# Editing an antibody Fv against a barstar

The target was the barstar barnase inhibitor of Mucilaginibacter gotjawali.

Target sequence: MEMNRIRFEETPRLYNPSLAFVAHLSGVTNKETLLSTLCKELKFPNYFGFNWDALYDLLRDFDWIKERRIVLVHDTLPILDYENLYTYVEILYDSVYDWKDDENHYLEVVFPKDCESIVKEILDNKINPAL

Starting Fv, each chain numbered sequentially: VH: EVQLVESGGGLVQPGGSLRLSCAASGFTISSYRMHWVRQAPGKGLEWVASISLDLDSIYYADSVKGRFTISADTSKNTAYLQMNSLRAEDTAVYYCARFDLIVAGGGITYSAYWGQGTLVTVSS VL: DIQMTQSPSSLSASVGDRVTITCRASQSISNVLAWYQQKPGKAPKLLIYSADTLESGVPSRFSGSRSGTDFTLTISSLQPEDFATYYCQQIPYGKQPTTFGQGTKVEIK

The two are predicted to dock like this:
Amino acid sequence: MEMNRIRFEETPRLYNPSLAFVAHLSGVTNKETLLSTLCKELKFPNYFGFNWDALYDLLRDFDWIKERRIVLVHDTLPILDYENLYTYVEILYDSVYDWKDDENHYLEVVFPKDCESIVKEILDNKINPAL
Amino acid sequence: EVQLVESGGGLVQPGGSLRLSCAASGFTISSYRMHWVRQAPGKGLEWVASISLDLDSIYYADSVKGRFTISADTSKNTAYLQMNSLRAEDTAVYYCARFDLIVAGGGITYSAYWGQGTLVTVSS
Amino acid sequence: DIQMTQSPSSLSASVGDRVTITCRASQSISNVLAWYQQKPGKAPKLLIYSADTLESGVPSRFSGSRSGTDFTLTISSLQPEDFATYYCQQIPYGKQPTTFGQGTKVEIK
Repeated sequence: MEMNRIRFEETPRLYNPSLAFVAHLSGVTNKETLLSTLCKELKFPNYFGFNWDALYDLLRDFDWIKERRIVLVHDTLPILDYENLYTYVEILYDSVYDWKDDENHYLEVVFPKDCESIVKEILDNKINPAL
Repeated sequence: EVQLVESGGGLVQPGGSLRLSCAASGFTISSYRMHWVRQAPGKGLEWVASISLDLDSIYYADSVKGRFTISADTSKNTAYLQMNSLRAEDTAVYYCARFDLIVAGGGITYSAYWGQGTLVTVSS
Repeated sequence: DIQMTQSPSSLSASVGDRVTITCRASQSISNVLAWYQQKPGKAPKLLIYSADTLESGVPSRFSGSRSGTDFTLTISSLQPEDFATYYCQQIPYGKQPTTFGQGTKVEIK
């Protein structure tokens, strides 16, 4: 049984669970703004390289965050070209499921409910490539 | 206004080389995946290659791998297709294209931009 | 690896006819499919994207639909300016490159 760590909420801006570090993203309209907003809201250290590989690494670290439960909430889905959105969702999926139960942190990701079909389509393609 | 202008086509002998250029205006090519699509006389559209500088990502059709090289120069806002070891079946009009698939909210928007094409003829 | 098989390769029709062109994907894909019209000596013109969404400025006689891996372009009442070649395109999806159908030439009967 997989934990439900990728969630779809009708009103993501209101999703604020207690006993968690909660970051909210909204109004993102390109890759550069996405990475800078993630840096701000997740409090990335000053060595963040502002690229996909750097994001991938930091989402597996979180040593600068005291809370074990970390929740990244998308109040709106970032407006990106499909290839960059695909890469972002892929990184998020891998980061969510690479954290093991015995580690110091775990990551949850929330998307708006009206984006569920597009996000799940990307996830299905990642899990079952060439299908 | 987005515009794509191809140049560099011409007549070349088999085994020869040619470099095509795609000058872009109205956008910065480093932010978009650029494509080459060709069409042999009387035939259909065949995708050839693409490059994204943003994603550091290049793809080629099997028919051109090892012979063609796609590249881009951000200072000139221009994409290139270097064609080596040319064959008669490479004879075609070569189009530069930008295909934007944008996801916003729960929806998808597609925009396609094509140049006018440049003719490459590979003949003895 | 996604191949788009387009049928028929050509057809003859009269003004006013209903015309149907099919493009079949070799694998299940999303609705990320476009239809183009191309006239001799011109670059392709986008008609429909996302399988069924009409591009701005395209006449309402053009429509698109999907059933499983089959995608259909329909011209409800063929006009003289519609004699052209039509292509489907699988738009870049995931890590797969874009691919085109072989084309359907619509000729006057």

All structures and binding effects here were predicted by computation, not measured in experiments.

## Trial 1: light S30Y

Status of light S30Y: predicted affinity improved over the starting design. The CDR-L1 serine had hydrogen-bonded to target E121. Tyrosine still lay against E121, but also reached target I118 and hydrogen-bonded to S117, so its ring probably helped by covering more surface. The edit was kept.

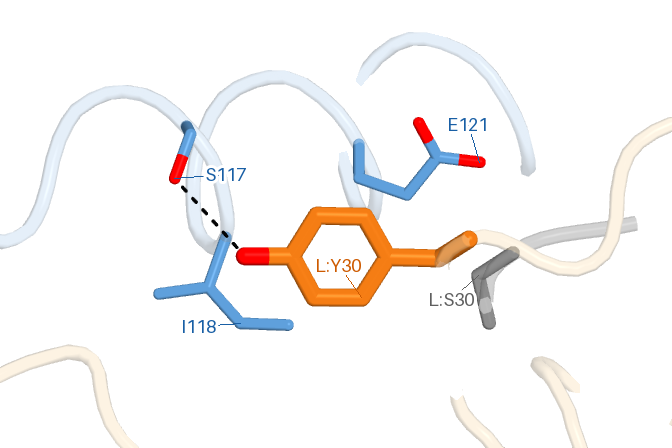
Light S30Y beside target S117, I118 and E121, with the old side chain gray, the new one orange and target residues blue. Dashes in these pictures mark polar contacts in a single prediction; the description keeps to bonds found in a majority of the models.

## Trial 2: heavy G105D

Heavy G105D and its predicted consequence for complex formation: a large loss. Both residues at this CDR-H3 position only grazed target D114 and C115, while light Y30 lost its hydrogen bond to target S117. Aspartate may have repelled D114 or strained a loop that needed glycine's flexibility. It was discarded.

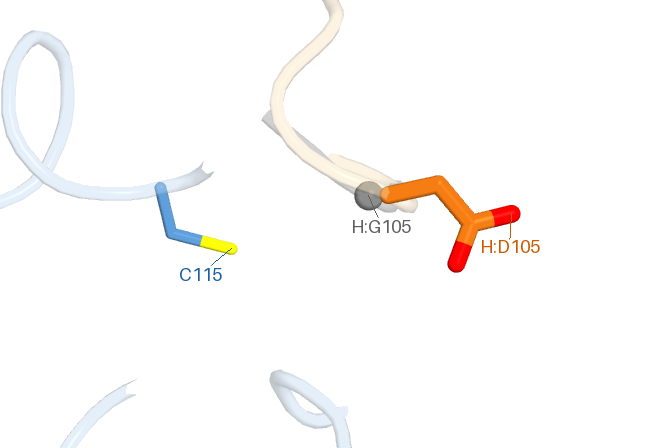
Heavy G105D beside target C115.

## Trial 3: heavy L55A

After heavy L55A, predicted affinity was much lower. The CDR-H2 leucine had rested against target E83, which alanine scarcely reached, and heavy R33 also lost its packing there. Even a glutamate has a nonpolar stem, and covering it apparently mattered. Leucine stayed.

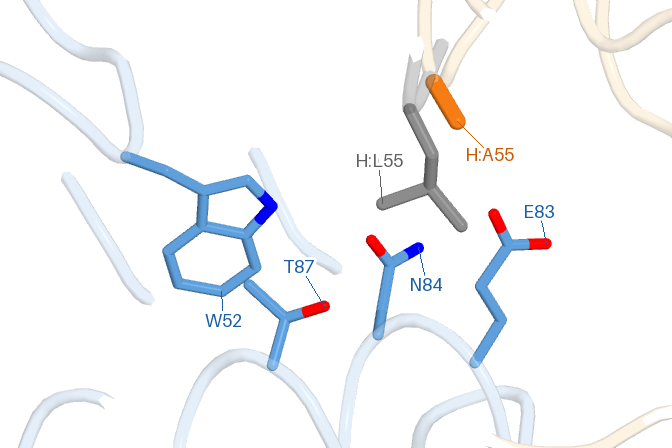
Heavy L55A with target W52, E83, N84 and T87.

## Trial 4: light V32K

As for light V32K, the binder ended up binding better in the model. The CDR-L1 valine had made no lasting contact. Lysine lay against target Y82 and formed a salt bridge with E121, so its length and charge both seemed useful. Heavy L55 gained contact with target N84, while light Y30 let go of target S117 and I118. The edit joined the running best.

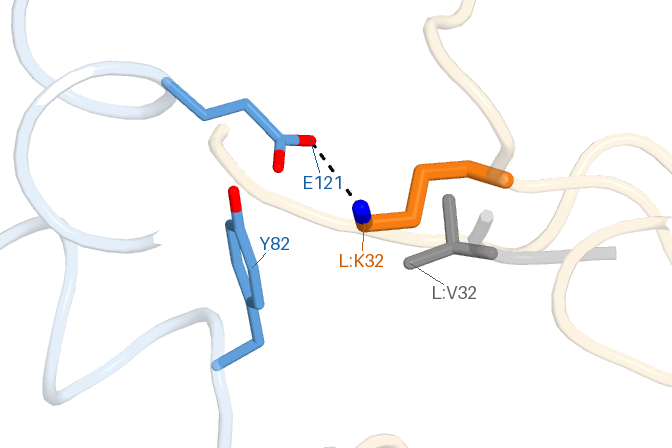
Light V32K with target Y82 and E121.

## Trial 5: heavy L101D

The heavy L101D variant's predicted affinity sank far below the running best. Like leucine, aspartate at this CDR-H3 position touched target Y82 and shared a backbone hydrogen bond with it, so these contacts did not explain the drop. Burying a carboxylate against an aromatic ring may have been costly, and light Y30 lost hydrogen bonds to target D124 and the N125 backbone. The edit was dropped.

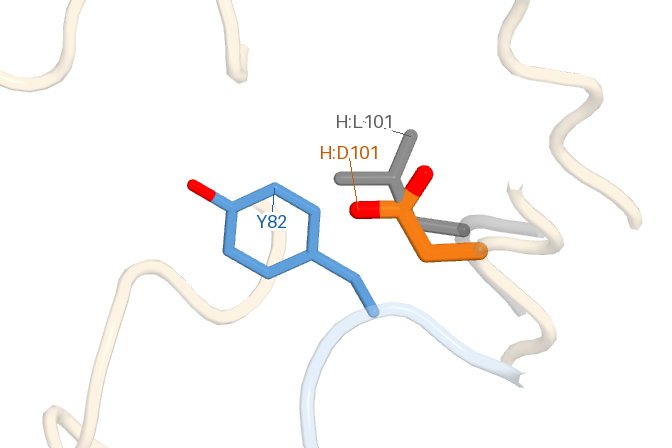
Heavy L101D beside target Y82.

## Trial 6: light G94I

Status of light G94I: predicted affinity stayed about level with the running best. The CDR-L3 glycine had only brushed target Y82, E83 and Y86, whereas isoleucine nestled against both tyrosines. The added contact brought no clear benefit, and glycine remained.

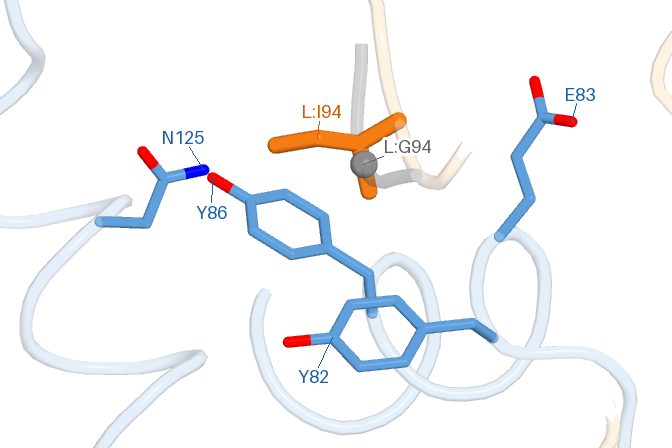
Light G94I with target Y82, E83, Y86 and N125.

## Trial 7: heavy R33M

Heavy R33M and its modelled consequence for binding: a large loss. The CDR-H1 arginine had formed a salt bridge with target E83. With uncharged methionine, the binder could not be placed reliably, which suggested that the charge pair helped anchor it. Arginine was retained.

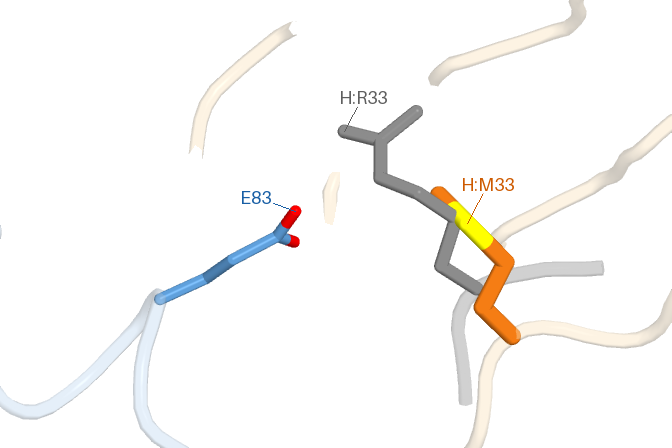
Heavy R33M beside target E83.

## Trial 8: heavy S57G/V103S/G105F with light G94A

After heavy S57G/V103S/G105F with light G94A, predicted affinity was far lower, and the binding arrangement was uncertain. Heavy V103 had touched target Y82, L85 and I118 while its backbone hydrogen-bonded to that of L80; the other replaced residues had been peripheral. Polar serine plausibly suited that hydrophobic patch poorly, but no single edit could be blamed. None was kept.

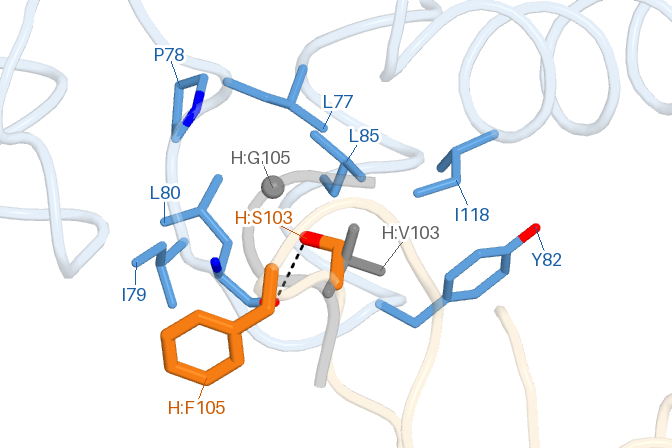
Heavy V103S/G105F with target L77, P78, I79, L80, Y82, L85 and I118.

## Trial 9: heavy I102K

As for heavy I102K, the binder was predicted to bind worse. The CDR-H3 isoleucine had sat against target D81. Lysine only skimmed target I79 through Y82 and made no salt bridge with D81, so close packing was apparently traded for an unpaired charge. Isoleucine stayed.

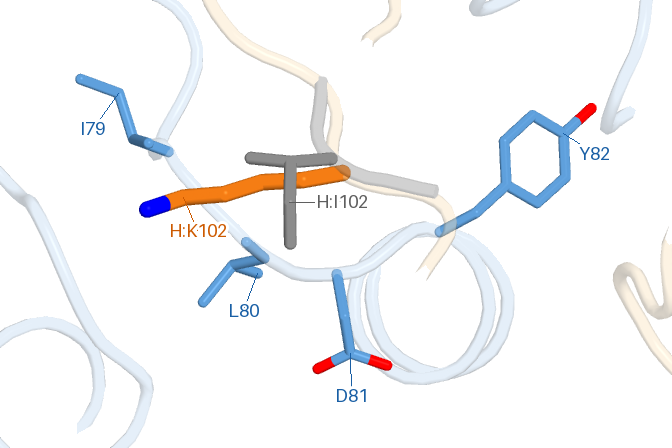
Heavy I102K with target I79, L80, D81 and Y82.

## Trial 10: light Y30R

The light Y30R variant's computed affinity fell below the running best. Tyrosine had lain against target E121 and N125, hydrogen-bonding to D124 and the N125 backbone. Arginine kept the E121 contact, formed a salt bridge with D124 and hydrogen-bonded to N125, but no longer packed against it. An exposed charge pair perhaps could not replace the ring's broad contact. The edit was rejected.

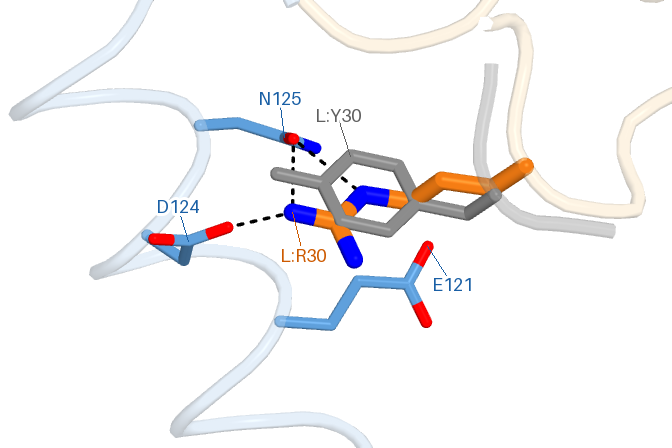
Light Y30R with target E121, D124 and N125.

## Trial 11: heavy I108L

Status of heavy I108L: predicted affinity was essentially unchanged. Both isomers at this CDR-H3 position contacted target Y82 and I118, suggesting that the exact branching mattered little. The running best kept isoleucine.

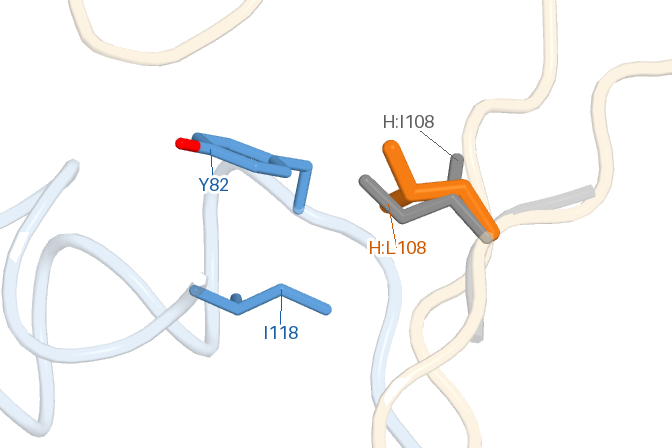
Heavy I108L with target Y82 and I118.

## Trial 12: heavy R33I/L101T with light Y30F/Y93L

Heavy R33I/L101T with light Y30F/Y93L, and the predicted consequence: a large loss. Heavy I33 touched target E83 without a salt bridge, and light F30 lacked tyrosine's hydrogen bonds to target D124 and N125. Heavy T101 and light L93 both preserved contact with target Y82. The missing salt bridge echoed trial 7, though its share of the loss could not be isolated. The set was discarded.

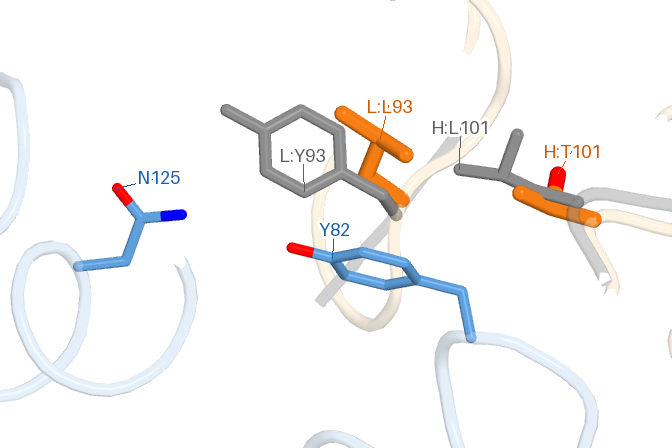
Heavy L101T and light Y93L with target Y82 and N125.

## Trial 13: heavy L55S/I102T/V103L with light G94P

After heavy L55S/I102T/V103L with light G94P, expected affinity was much lower, and no dependable complex emerged. Heavy L55 and I102, which had covered target E83, N84 and D81, became smaller and polar. Leucine added bulk where heavy V103 had fitted among target Y82, L85 and I118, and proline would restrict CDR-L3. Any of these could have contributed, and none was carried forward.

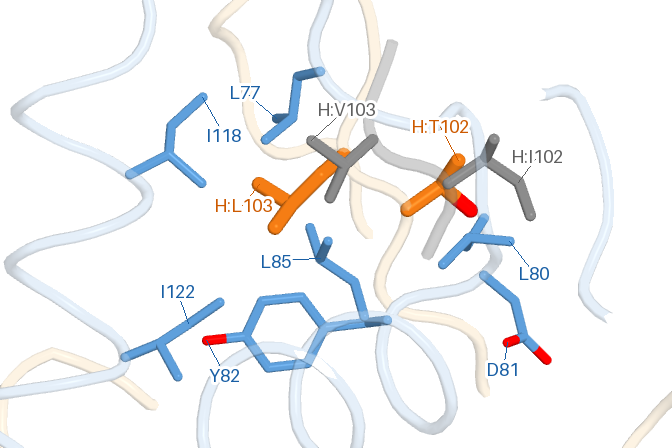
Heavy I102T/V103L with target L77, L80, D81, Y82, L85, I118 and I122.

## Trial 14: light Y30S

As for light Y30S, the binder ended up with weaker predicted binding. Restoring serine left a hydrogen bond to target E121 but gave up the reach to D124 and N125. This agreed with trial 1 that the larger ring suited the site, and tyrosine stayed.

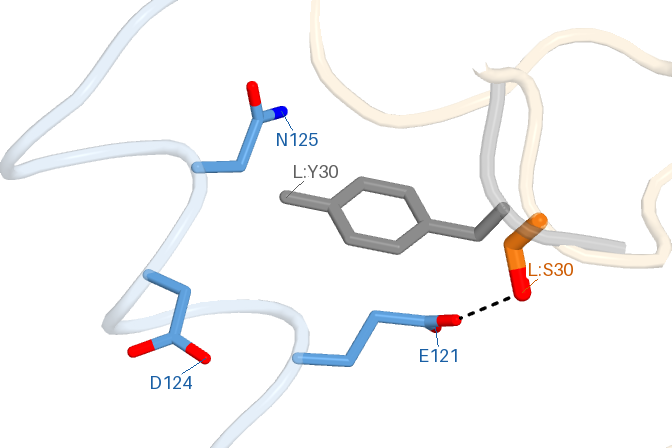
Light Y30S with target E121, D124 and N125.

## Trial 15: heavy D100T/G106A with light P92F/Y93F

With heavy D100T/G106A and light P92F/Y93F, predicted affinity rose above the running best. In CDR-L3, proline had made no stable contact, whereas light F92 lay against target Y82 and N125. Light F93 met target E83, where tyrosine had met Y82. In CDR-H3, heavy T100 removed a negative charge and just reached target D81, A106 stayed peripheral, and I108 lost contact with target Y82. New aromatic packing and reduced repulsion were both plausible causes, but could not be separated. All four edits were kept.

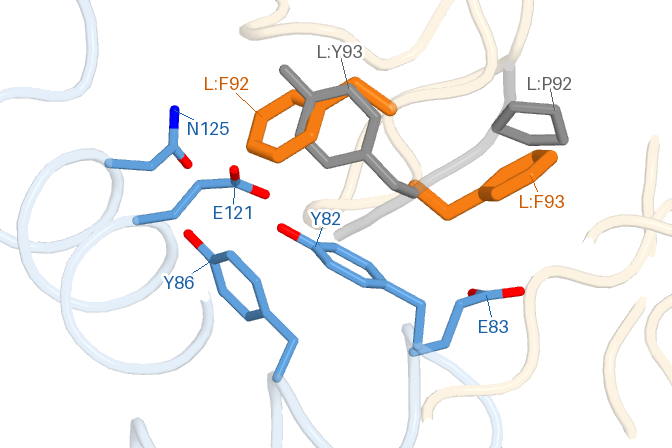
Light P92F/Y93F with target Y82, E83, Y86, E121 and N125.

## Trial 16: heavy D54V/A106F with light Y30D/K32R

Status of heavy D54V/A106F with light Y30D/K32R: predicted affinity diminished sharply, and the binder shifted position. In CDR-H2, heavy V54 touched target E83 but lost aspartate's polar links to K31 and N84. Light D30 no longer held target E121, and light R32 kept the E121 salt bridge but left Y82. Heavy F106 gained contact with target D114 and C115, which evidently did not offset the combined losses. The set was dropped.

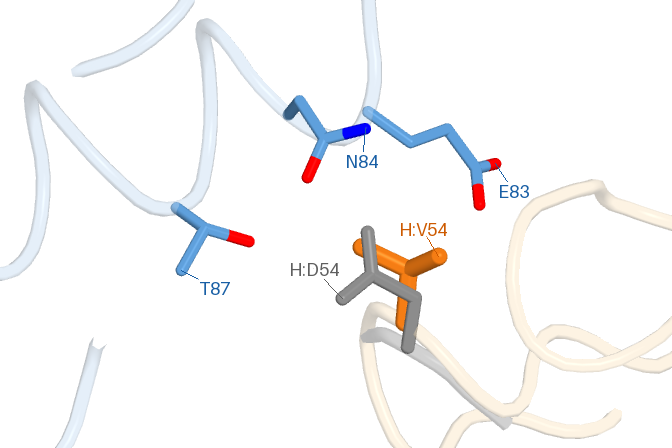
Heavy D54V with target E83, N84 and T87, the old binder overlaid on the new pose.

## Trial 17: heavy D54H

Heavy D54H and its predicted consequence for complex formation: a loss. Histidine kept the backbone hydrogen bond to target K31 but gave up the K31 salt bridge and the hydrogen bond to N84. Those links apparently outweighed aspartate's closeness to the like-charged target D81. Aspartate remained.

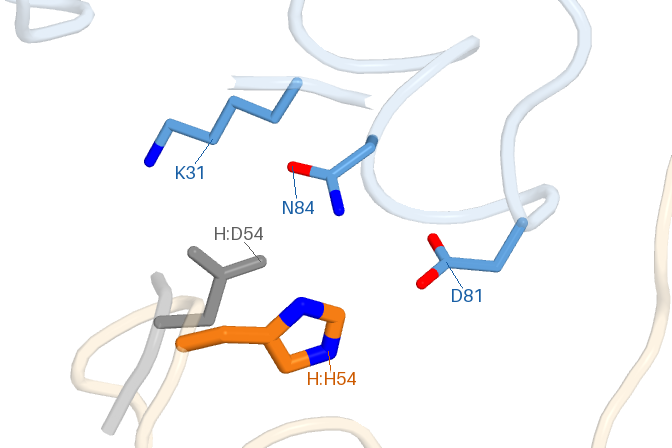
Heavy D54H with target K31, D81 and N84.

## The overall best

The design from trial 15 was the overall best, carrying heavy D100T/G106A and light S30Y/V32K/P92F/Y93F. It was predicted to bind far better than the start, with a confidently modelled interface.

Final sequence: VH: EVQLVESGGGLVQPGGSLRLSCAASGFTISSYRMHWVRQAPGKGLEWVASISLDLDSIYYADSVKGRFTISADTSKNTAYLQMNSLRAEDTAVYYCARFTLIVAGAGITYSAYWGQGTLVTVSS VL: DIQMTQSPSSLSASVGDRVTITCRASQSIYNKLAWYQQKPGKAPKLLIYSADTLESGVPSRFSGSRSGTDFTLTISSLQPEDFATYYCQQIFFGKQPTTFGQGTKVEIK

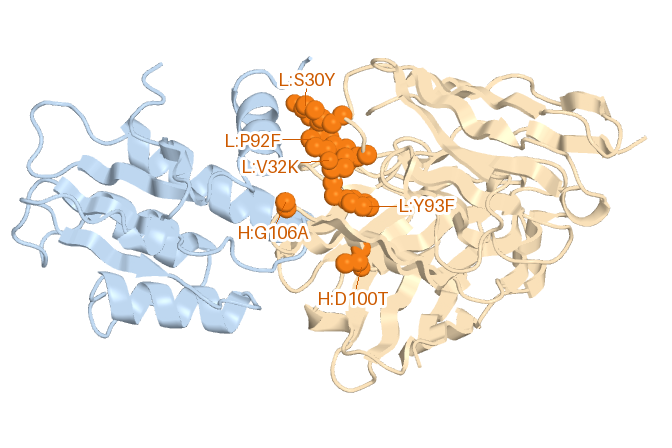
The whole final complex, with the target pale blue, the binder pale orange and side chains that differ from the start as orange spheres.

## What this target wants from a binder

The predictions favored hydrophobic packing around target Y82, supplied by heavy L101 and V103, light F92 and the stem of light K32. Heavy L101 and V103 also paired their backbones with target Y82 and L80, while heavy I102 and L55 provided nonpolar cover for target D81 and E83.

Around that core, the predictions favored matched charges: heavy R33 with target E83, light K32 with target E121, and heavy D54 with target K31. Light K95 paired with target E90 throughout the comparison of start and finish, but was never edited. At light position 30, tyrosine did better than serine or arginine.

The changes to avoid were aspartate at heavy 101 or 105, a shortened heavy L55, lysine at heavy 102, and loss of the charge on heavy R33 or D54. Light G94I and heavy I108L were tolerated without benefit. A new contact or salt bridge did not by itself ensure better predicted binding, so each had to be weighed against what it replaced.